# Designing a minibinder for a DjlA-like domain

How do you grip a protein surface that is partly oily and partly charged? Nonpolar side chains favor burial, while charged and polar groups give up their water at a cost unless they find a partner. The target here, a co-chaperone DjlA N-terminal domain-containing protein from Candidatus Moduliflexota, presents both kinds on a largely helical face.

Target sequence: MKTPYSYLELAYLSMQIFANDGKVDMEELNKLLGIALRDNQIDEDEKKILQNIFAQVRQNEVNETVWERIHEIRKKYQF

The starting minibinder has 76 residues and meets the target with two helices: SSLSKLSSKEKKRYRKKIKKIRKKLSKIISDTSKLLKEEPEHFPDLEELKRIIKSASDEFFKENRILRKIKDILNQ

Every structure and outcome below is computed, and nothing has been measured. Each variant is built on the best design so far and compared with it. Residues belong to the binder unless marked as the target's.

1. Is Leu46→Gln/Ile53→Leu likely to gain or lose affinity? Both sit in helix 2, Leu46 against target Pro4 and Ile53 against target Tyr7 and Leu8. The prediction is a large loss. No reliable binding arrangement emerges, so the cause is uncertain, but added polarity or altered branching could spoil this nonpolar patch.

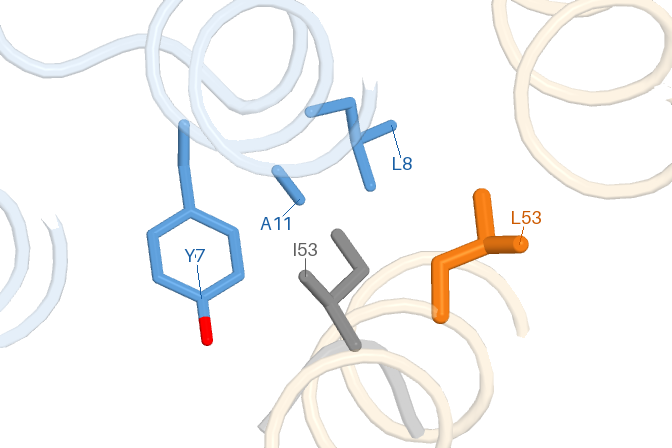
Ile53→Leu beside target Tyr7, Leu8 and Ala11, with the old side chain in gray, the new one in orange and target residues in blue. The close-ups each come from a single predicted structure, whose polar contacts are dashed; some don't hold up in repeat predictions, and the text doesn't count them.

2. Does Arg22→Gln/Leu46→Ile improve binding? Arg22 in helix 1 grazes target Ala19, while Leu46 rests on target Pro4. No, predicted binding declines sharply, again without a convincing complex. Position 46 may need leucine's particular shape, though losing Arg22 could equally be responsible.

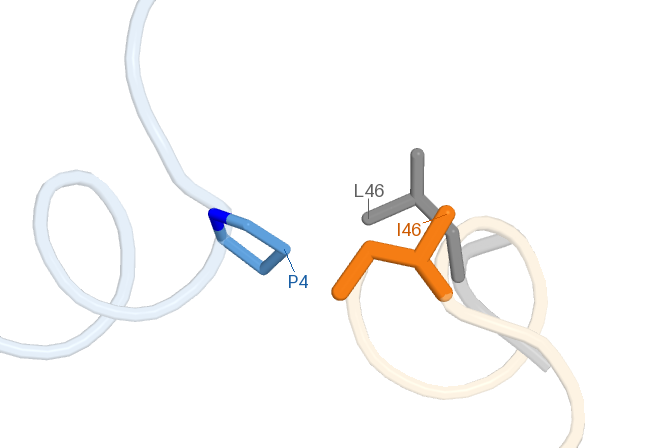
Leu46→Ile beside target Pro4.

3. Can Thr32→Leu/Leu67→Arg be regarded as beneficial? Thr32 in helix 1 touches target Tyr12, and Leu67 in helix 2 has no lasting partner. Yes, the pair is predicted to help, and it is carried forward. Leu32 spans target Leu8, Tyr12 and Met15. Arg67 hydrogen-bonds to the backbone of target Phe18 and Ala19 and forms a salt bridge with target Asp21. Both plausibly contribute: leucine covers more oily surface, and arginine suits the exposed carbonyls at a helix end.

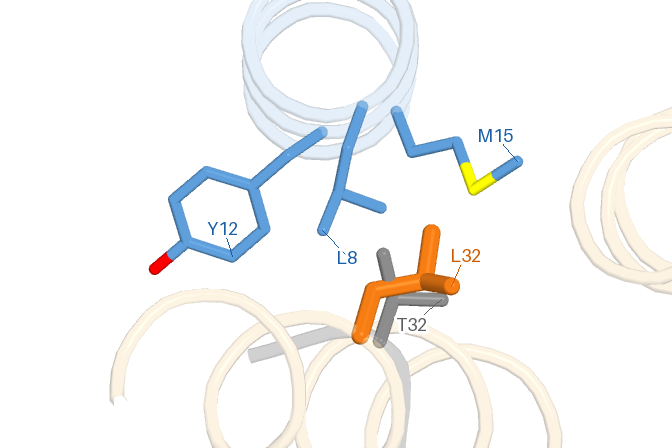
Thr32→Leu with target Leu8, Tyr12 and Met15.

4. Does Ala56→Lys/Arg65→Lys retain less affinity than the best design so far? These helix 2 residues only brush target Met15 and Gln56, respectively. Yes, it is predicted to retain far less. Neither lysine finds a firm partner, and packing on target Tyr5, Tyr7 and Leu8 thins elsewhere. A long, charged side chain beside the target's methionine may unsettle the fit.

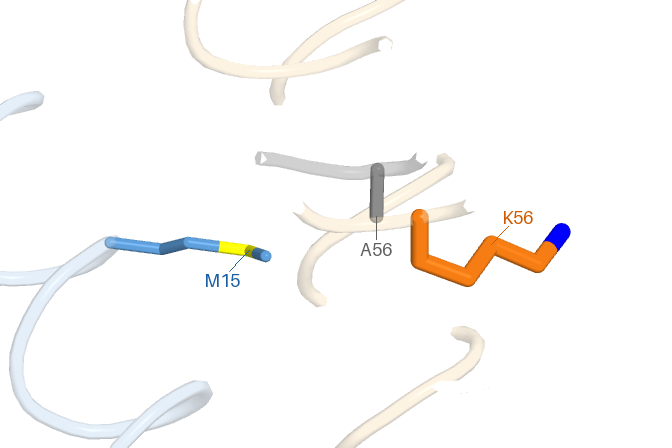
Ala56→Lys near target Met15.

5. Would Ile29→Thr/Ser33→Gly/Asn64→Ala disrupt binding? In helix 1, Ile29 lies against target Tyr12, Met15 and Gln16, and Ser33 against the same tyrosine; Asn64 in helix 2 skims target Phe18. No, modelled binding looks undisturbed, and the best design so far stays. Thr29 still meets target Tyr12 and Met15, Gly33 hardly reaches the tyrosine, and Ala64 has no regular contact. The trimmed atoms seem dispensable here.

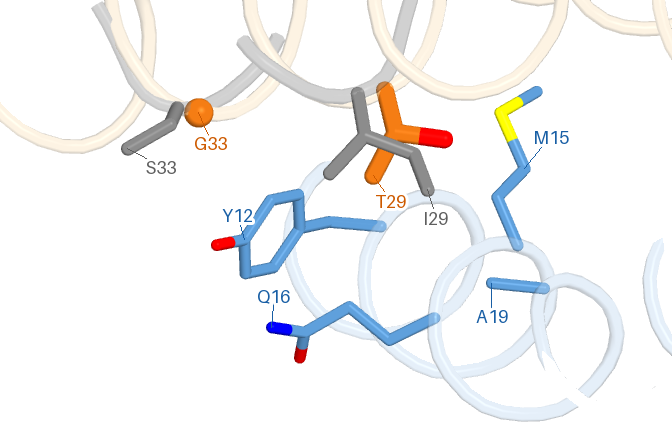
Ile29→Thr/Ser33→Gly with target Tyr12, Met15, Gln16 and Ala19.

6. Should Ser33→Gly/Ser55→Pro gain or lose affinity? Ser33 leans on target Tyr12, while Ser55 in helix 2 makes no consistent contact. Likely neither: predicted affinity holds, and the changes are not kept. Gly33 mostly lets go of the tyrosine, and Pro55 stays off the target. Both residues tend to destabilize helices, and the contacts do not explain why they are tolerated.

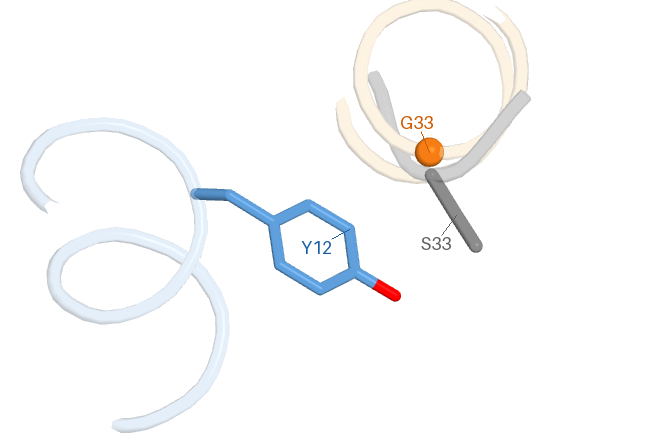
Ser33→Gly beside target Tyr12.

7. Compared with the best design so far, does Ile29→Thr/Leu32→Val bind better? The original pair covers target Leu8, Tyr12, Met15 and Gln16. No, computed binding declines. Thr29 keeps only target Tyr12, and Val32 no longer reaches target Leu8. Since Thr29 is tolerated in variant 5, the shorter valine is the likelier cause.

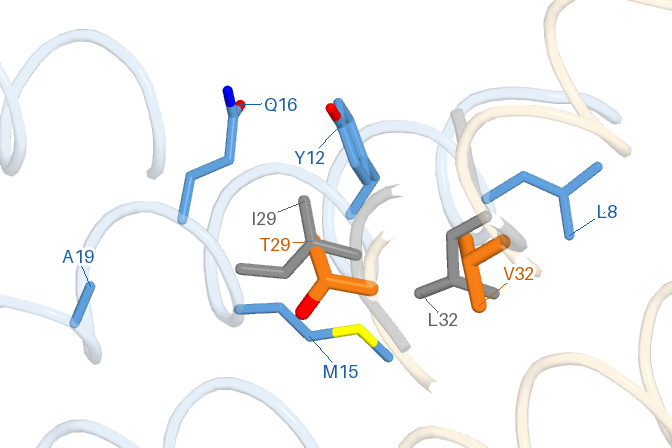
Ile29→Thr/Leu32→Val with target Leu8, Tyr12, Met15 and Gln16.

8. Is Ile28→Arg/Arg67→Ile good for engaging the target? Ile28 in helix 1 just reaches target Met15, and Arg67 bonds to target Phe18, Ala19 and Asp21. No, it is predicted to be detrimental. Neither replacement holds a contact. Isoleucine's side chain offers no charge or hydrogen bonds, which probably explains the loss, though Arg28 may share the blame.

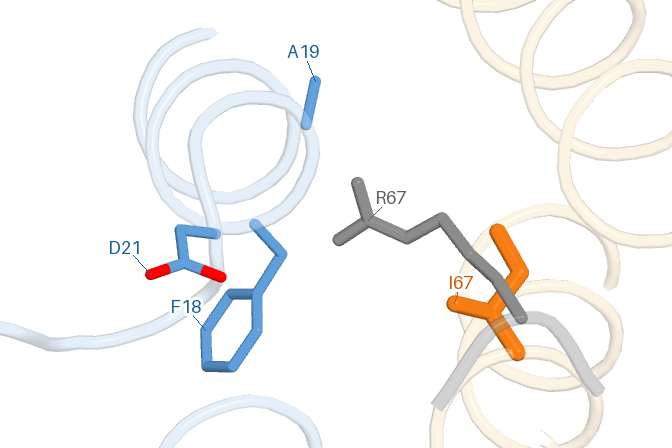
Arg67→Ile with target Phe18, Ala19 and Asp21.

9. Is Ile53→Val/Arg68→Glu left with less affinity? Ile53 nestles against target Tyr7, Leu8 and Ala11. Arg68, further along helix 2, bonds to the backbone of target Gln56, pairs with target Glu61 and lies against target Arg58 despite their like charge. Yes, much less is expected, and the binder cannot be placed with confidence. Valine may leave a gap, and glutamate may repel target Glu61.

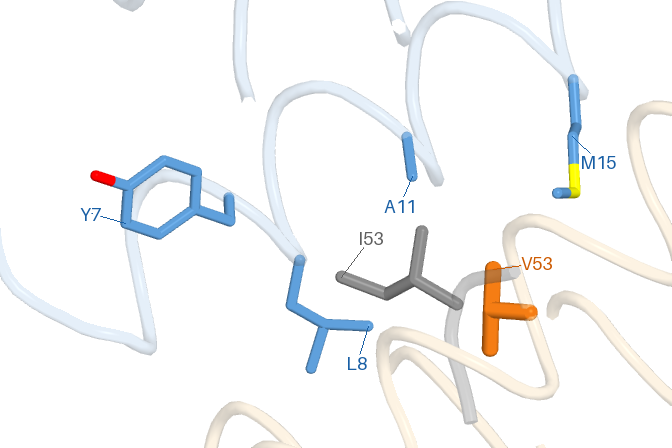
Ile53→Val, laid onto the earlier design's pose, with target Tyr7, Leu8, Ala11 and Met15.

10. Would Ile29→Val/Leu32→Lys disturb binding? Both original residues touch target Tyr12 and Met15, with Ile29 also reaching target Gln16 and Leu32 target Leu8. Yes, predicted binding is badly disrupted. Val29 loses the glutamine, and Lys32 keeps only the methionine. The likely problem is a charge placed in an oily patch.

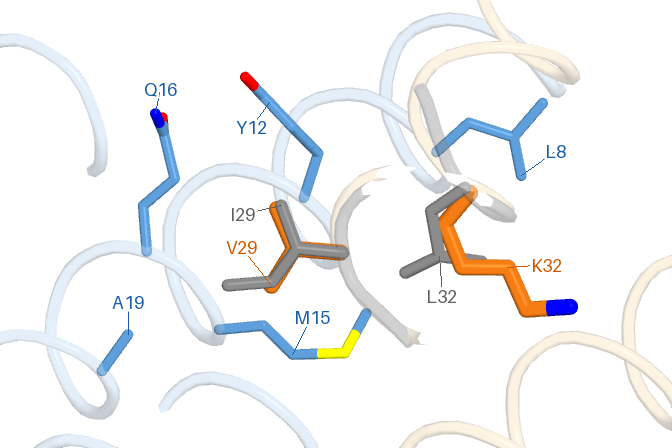
Ile29→Val/Leu32→Lys with target Leu8, Tyr12, Met15 and Gln16.

11. Is affinity likely to rise or fall with Leu49→Val/Asp72→Asn? In helix 2, Leu49 sits on target Pro4 and Leu8, and Asp72 forms a salt bridge with target Arg58. It is predicted to fall steeply, leaving no dependable complex. Shortening one side chain and neutralizing the other may loosen both ends of the interface at once.

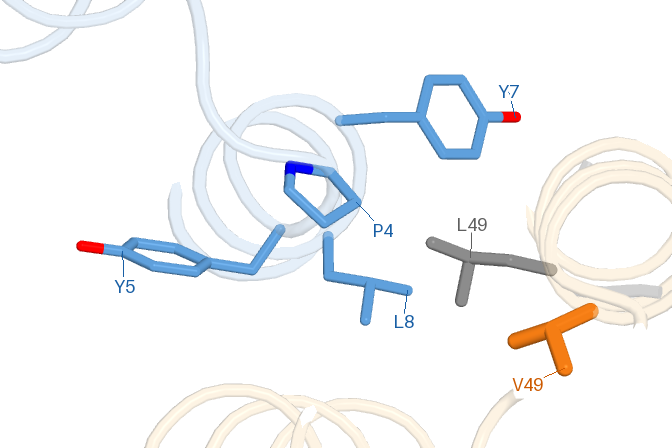
Leu49→Val with target Pro4, Tyr5, Tyr7 and Leu8.

12. Does Ile29→Thr/Ser33→Gly/Phe61→Trp improve on the best design so far? Ile29 and Ser33 both meet target Tyr12, while Phe61 in helix 2 contacts target Phe18, Asn52 and Gln56. Yes, predicted binding improves, and all three changes are kept. Thr29 preserves isoleucine's contacts, Gly33 makes little contact, and Trp61 extends to the target's Ile53. The first two changes also occur in the neutral variant 5, so the larger ring is the probable source, although it is not tested alone.

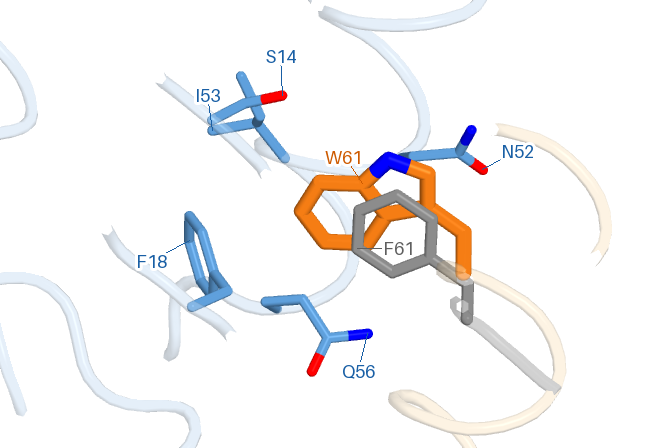
Phe61→Trp with target Ser14, Phe18, Asn52, Ile53 and Gln56.

13. Can Trp61→Phe/Arg67→Leu count as beneficial? Trp61 lies among target Phe18, Asn52, Ile53 and Gln56, and Arg67 now bonds to the backbone of target Phe18, Ala19 and Asn20. No, this double reversal is computed to be harmful. Phe61 keeps the ring's partners, but Leu67 engages nothing. The lost hydrogen bonds probably matter, and the smaller ring may too.

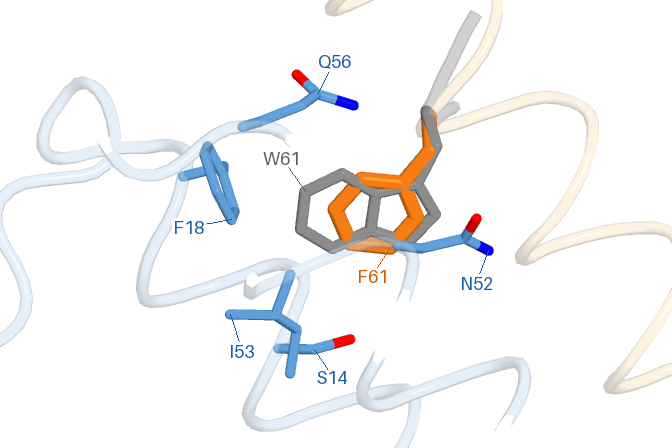
Trp61→Phe with target Ser14, Phe18, Asn52, Ile53 and Gln56.

14. Does Leu25→Phe/Gly33→Ala/Phe60→Leu hold less affinity? In helix 1, Leu25 touches target Ala19 and Gly33 grazes target Tyr12; Phe60 in helix 2 covers target Met15, Phe18 and Ala19. Yes, predicted affinity is far lower, with no trustworthy arrangement to inspect. Leucine may be a poor substitute for the flat ring at 60, or Phe25 may crowd its neighbors.

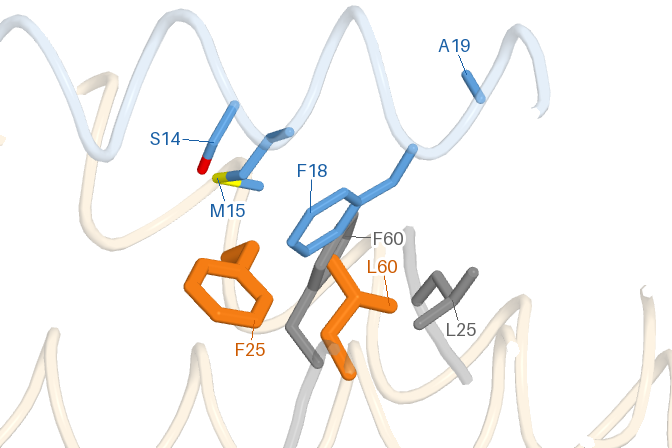
Leu25→Phe/Phe60→Leu with target Ser14, Met15, Phe18 and Ala19.

15. Would Pro40→Lys/Arg67→Lys interfere with binding? Pro40 sits in the binder's loop without a regular partner, while Arg67 holds the target backbone from Phe18 to Asn20. Yes, modelled binding weakens. Lys40 scarcely reaches target Glu9, and Lys67 pairs with target Asp21 but loses the backbone bonds. This suggests that charge alone cannot replace arginine's broad hydrogen-bonding group, though removing the proline could also contribute.

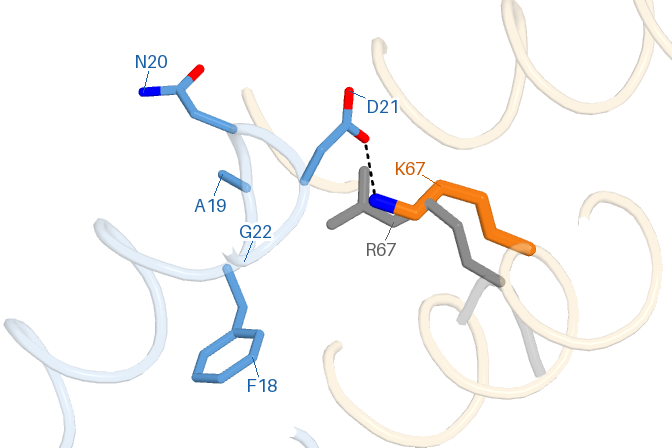
Arg67→Lys with target Phe18, Ala19, Asn20, Asp21 and Gly22.

16. Is Lys54→Arg/Asn64→Ala likely to gain or lose affinity? Both helix 2 residues make only glancing contacts, Lys54 with target Tyr7 and Asp45, and Asn64 with target Phe18 and Gln56. A gain is predicted, and both changes are kept. Arg54 forms a salt bridge with target Asp45, and the backbone of Ala64 hydrogen-bonds to target Gln56. Arginine's reach and a closer approach allowed by alanine could each help.

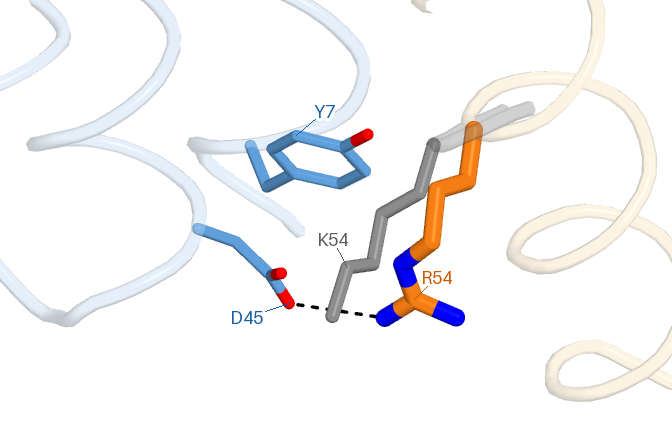
Lys54→Arg with target Tyr7 and Asp45.

The best design overall is variant 16, which carries Ile29→Thr/Thr32→Leu/Ser33→Gly/Lys54→Arg/Phe61→Trp/Asn64→Ala/Leu67→Arg. Its interface is modelled with confidence, and it is predicted to bind far better than the starting design.

Final sequence: SSLSKLSSKEKKRYRKKIKKIRKKLSKITSDLGKLLKEEPEHFPDLEELKRIIRSASDEFWKEARIRRKIKDILNQ

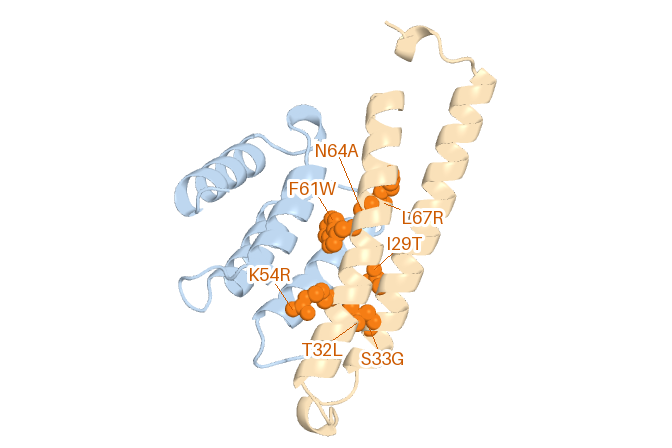
The final complex, with the target in pale blue, the binder in pale orange and the side chains that differ from the start as orange spheres.

For this target, the predictions favor a closely fitted nonpolar center. That means leucine at 32 against target Tyr12 and Met15, and aromatic rings at 60 and 61 around target Phe18, with tryptophan apparently preferred at 61. Leu46, Leu49 and Ile53 seem best left alone, whereas positions 29, 33 and 64 accept smaller residues.

Around that center, they favor matched polar groups: Arg67 for the target backbone from Phe18 to Asn20, Arg54 for target Asp45, Arg68 for target Gln56 and Glu61, and Asp72 for target Arg58. Because the changes come in groups, each position's role remains an inference. The patterns to avoid are lysine at 32 or 56, shorter side chains in the nonpolar center, and replacements that remove the hydrogen bonds or charge pairs at its rim.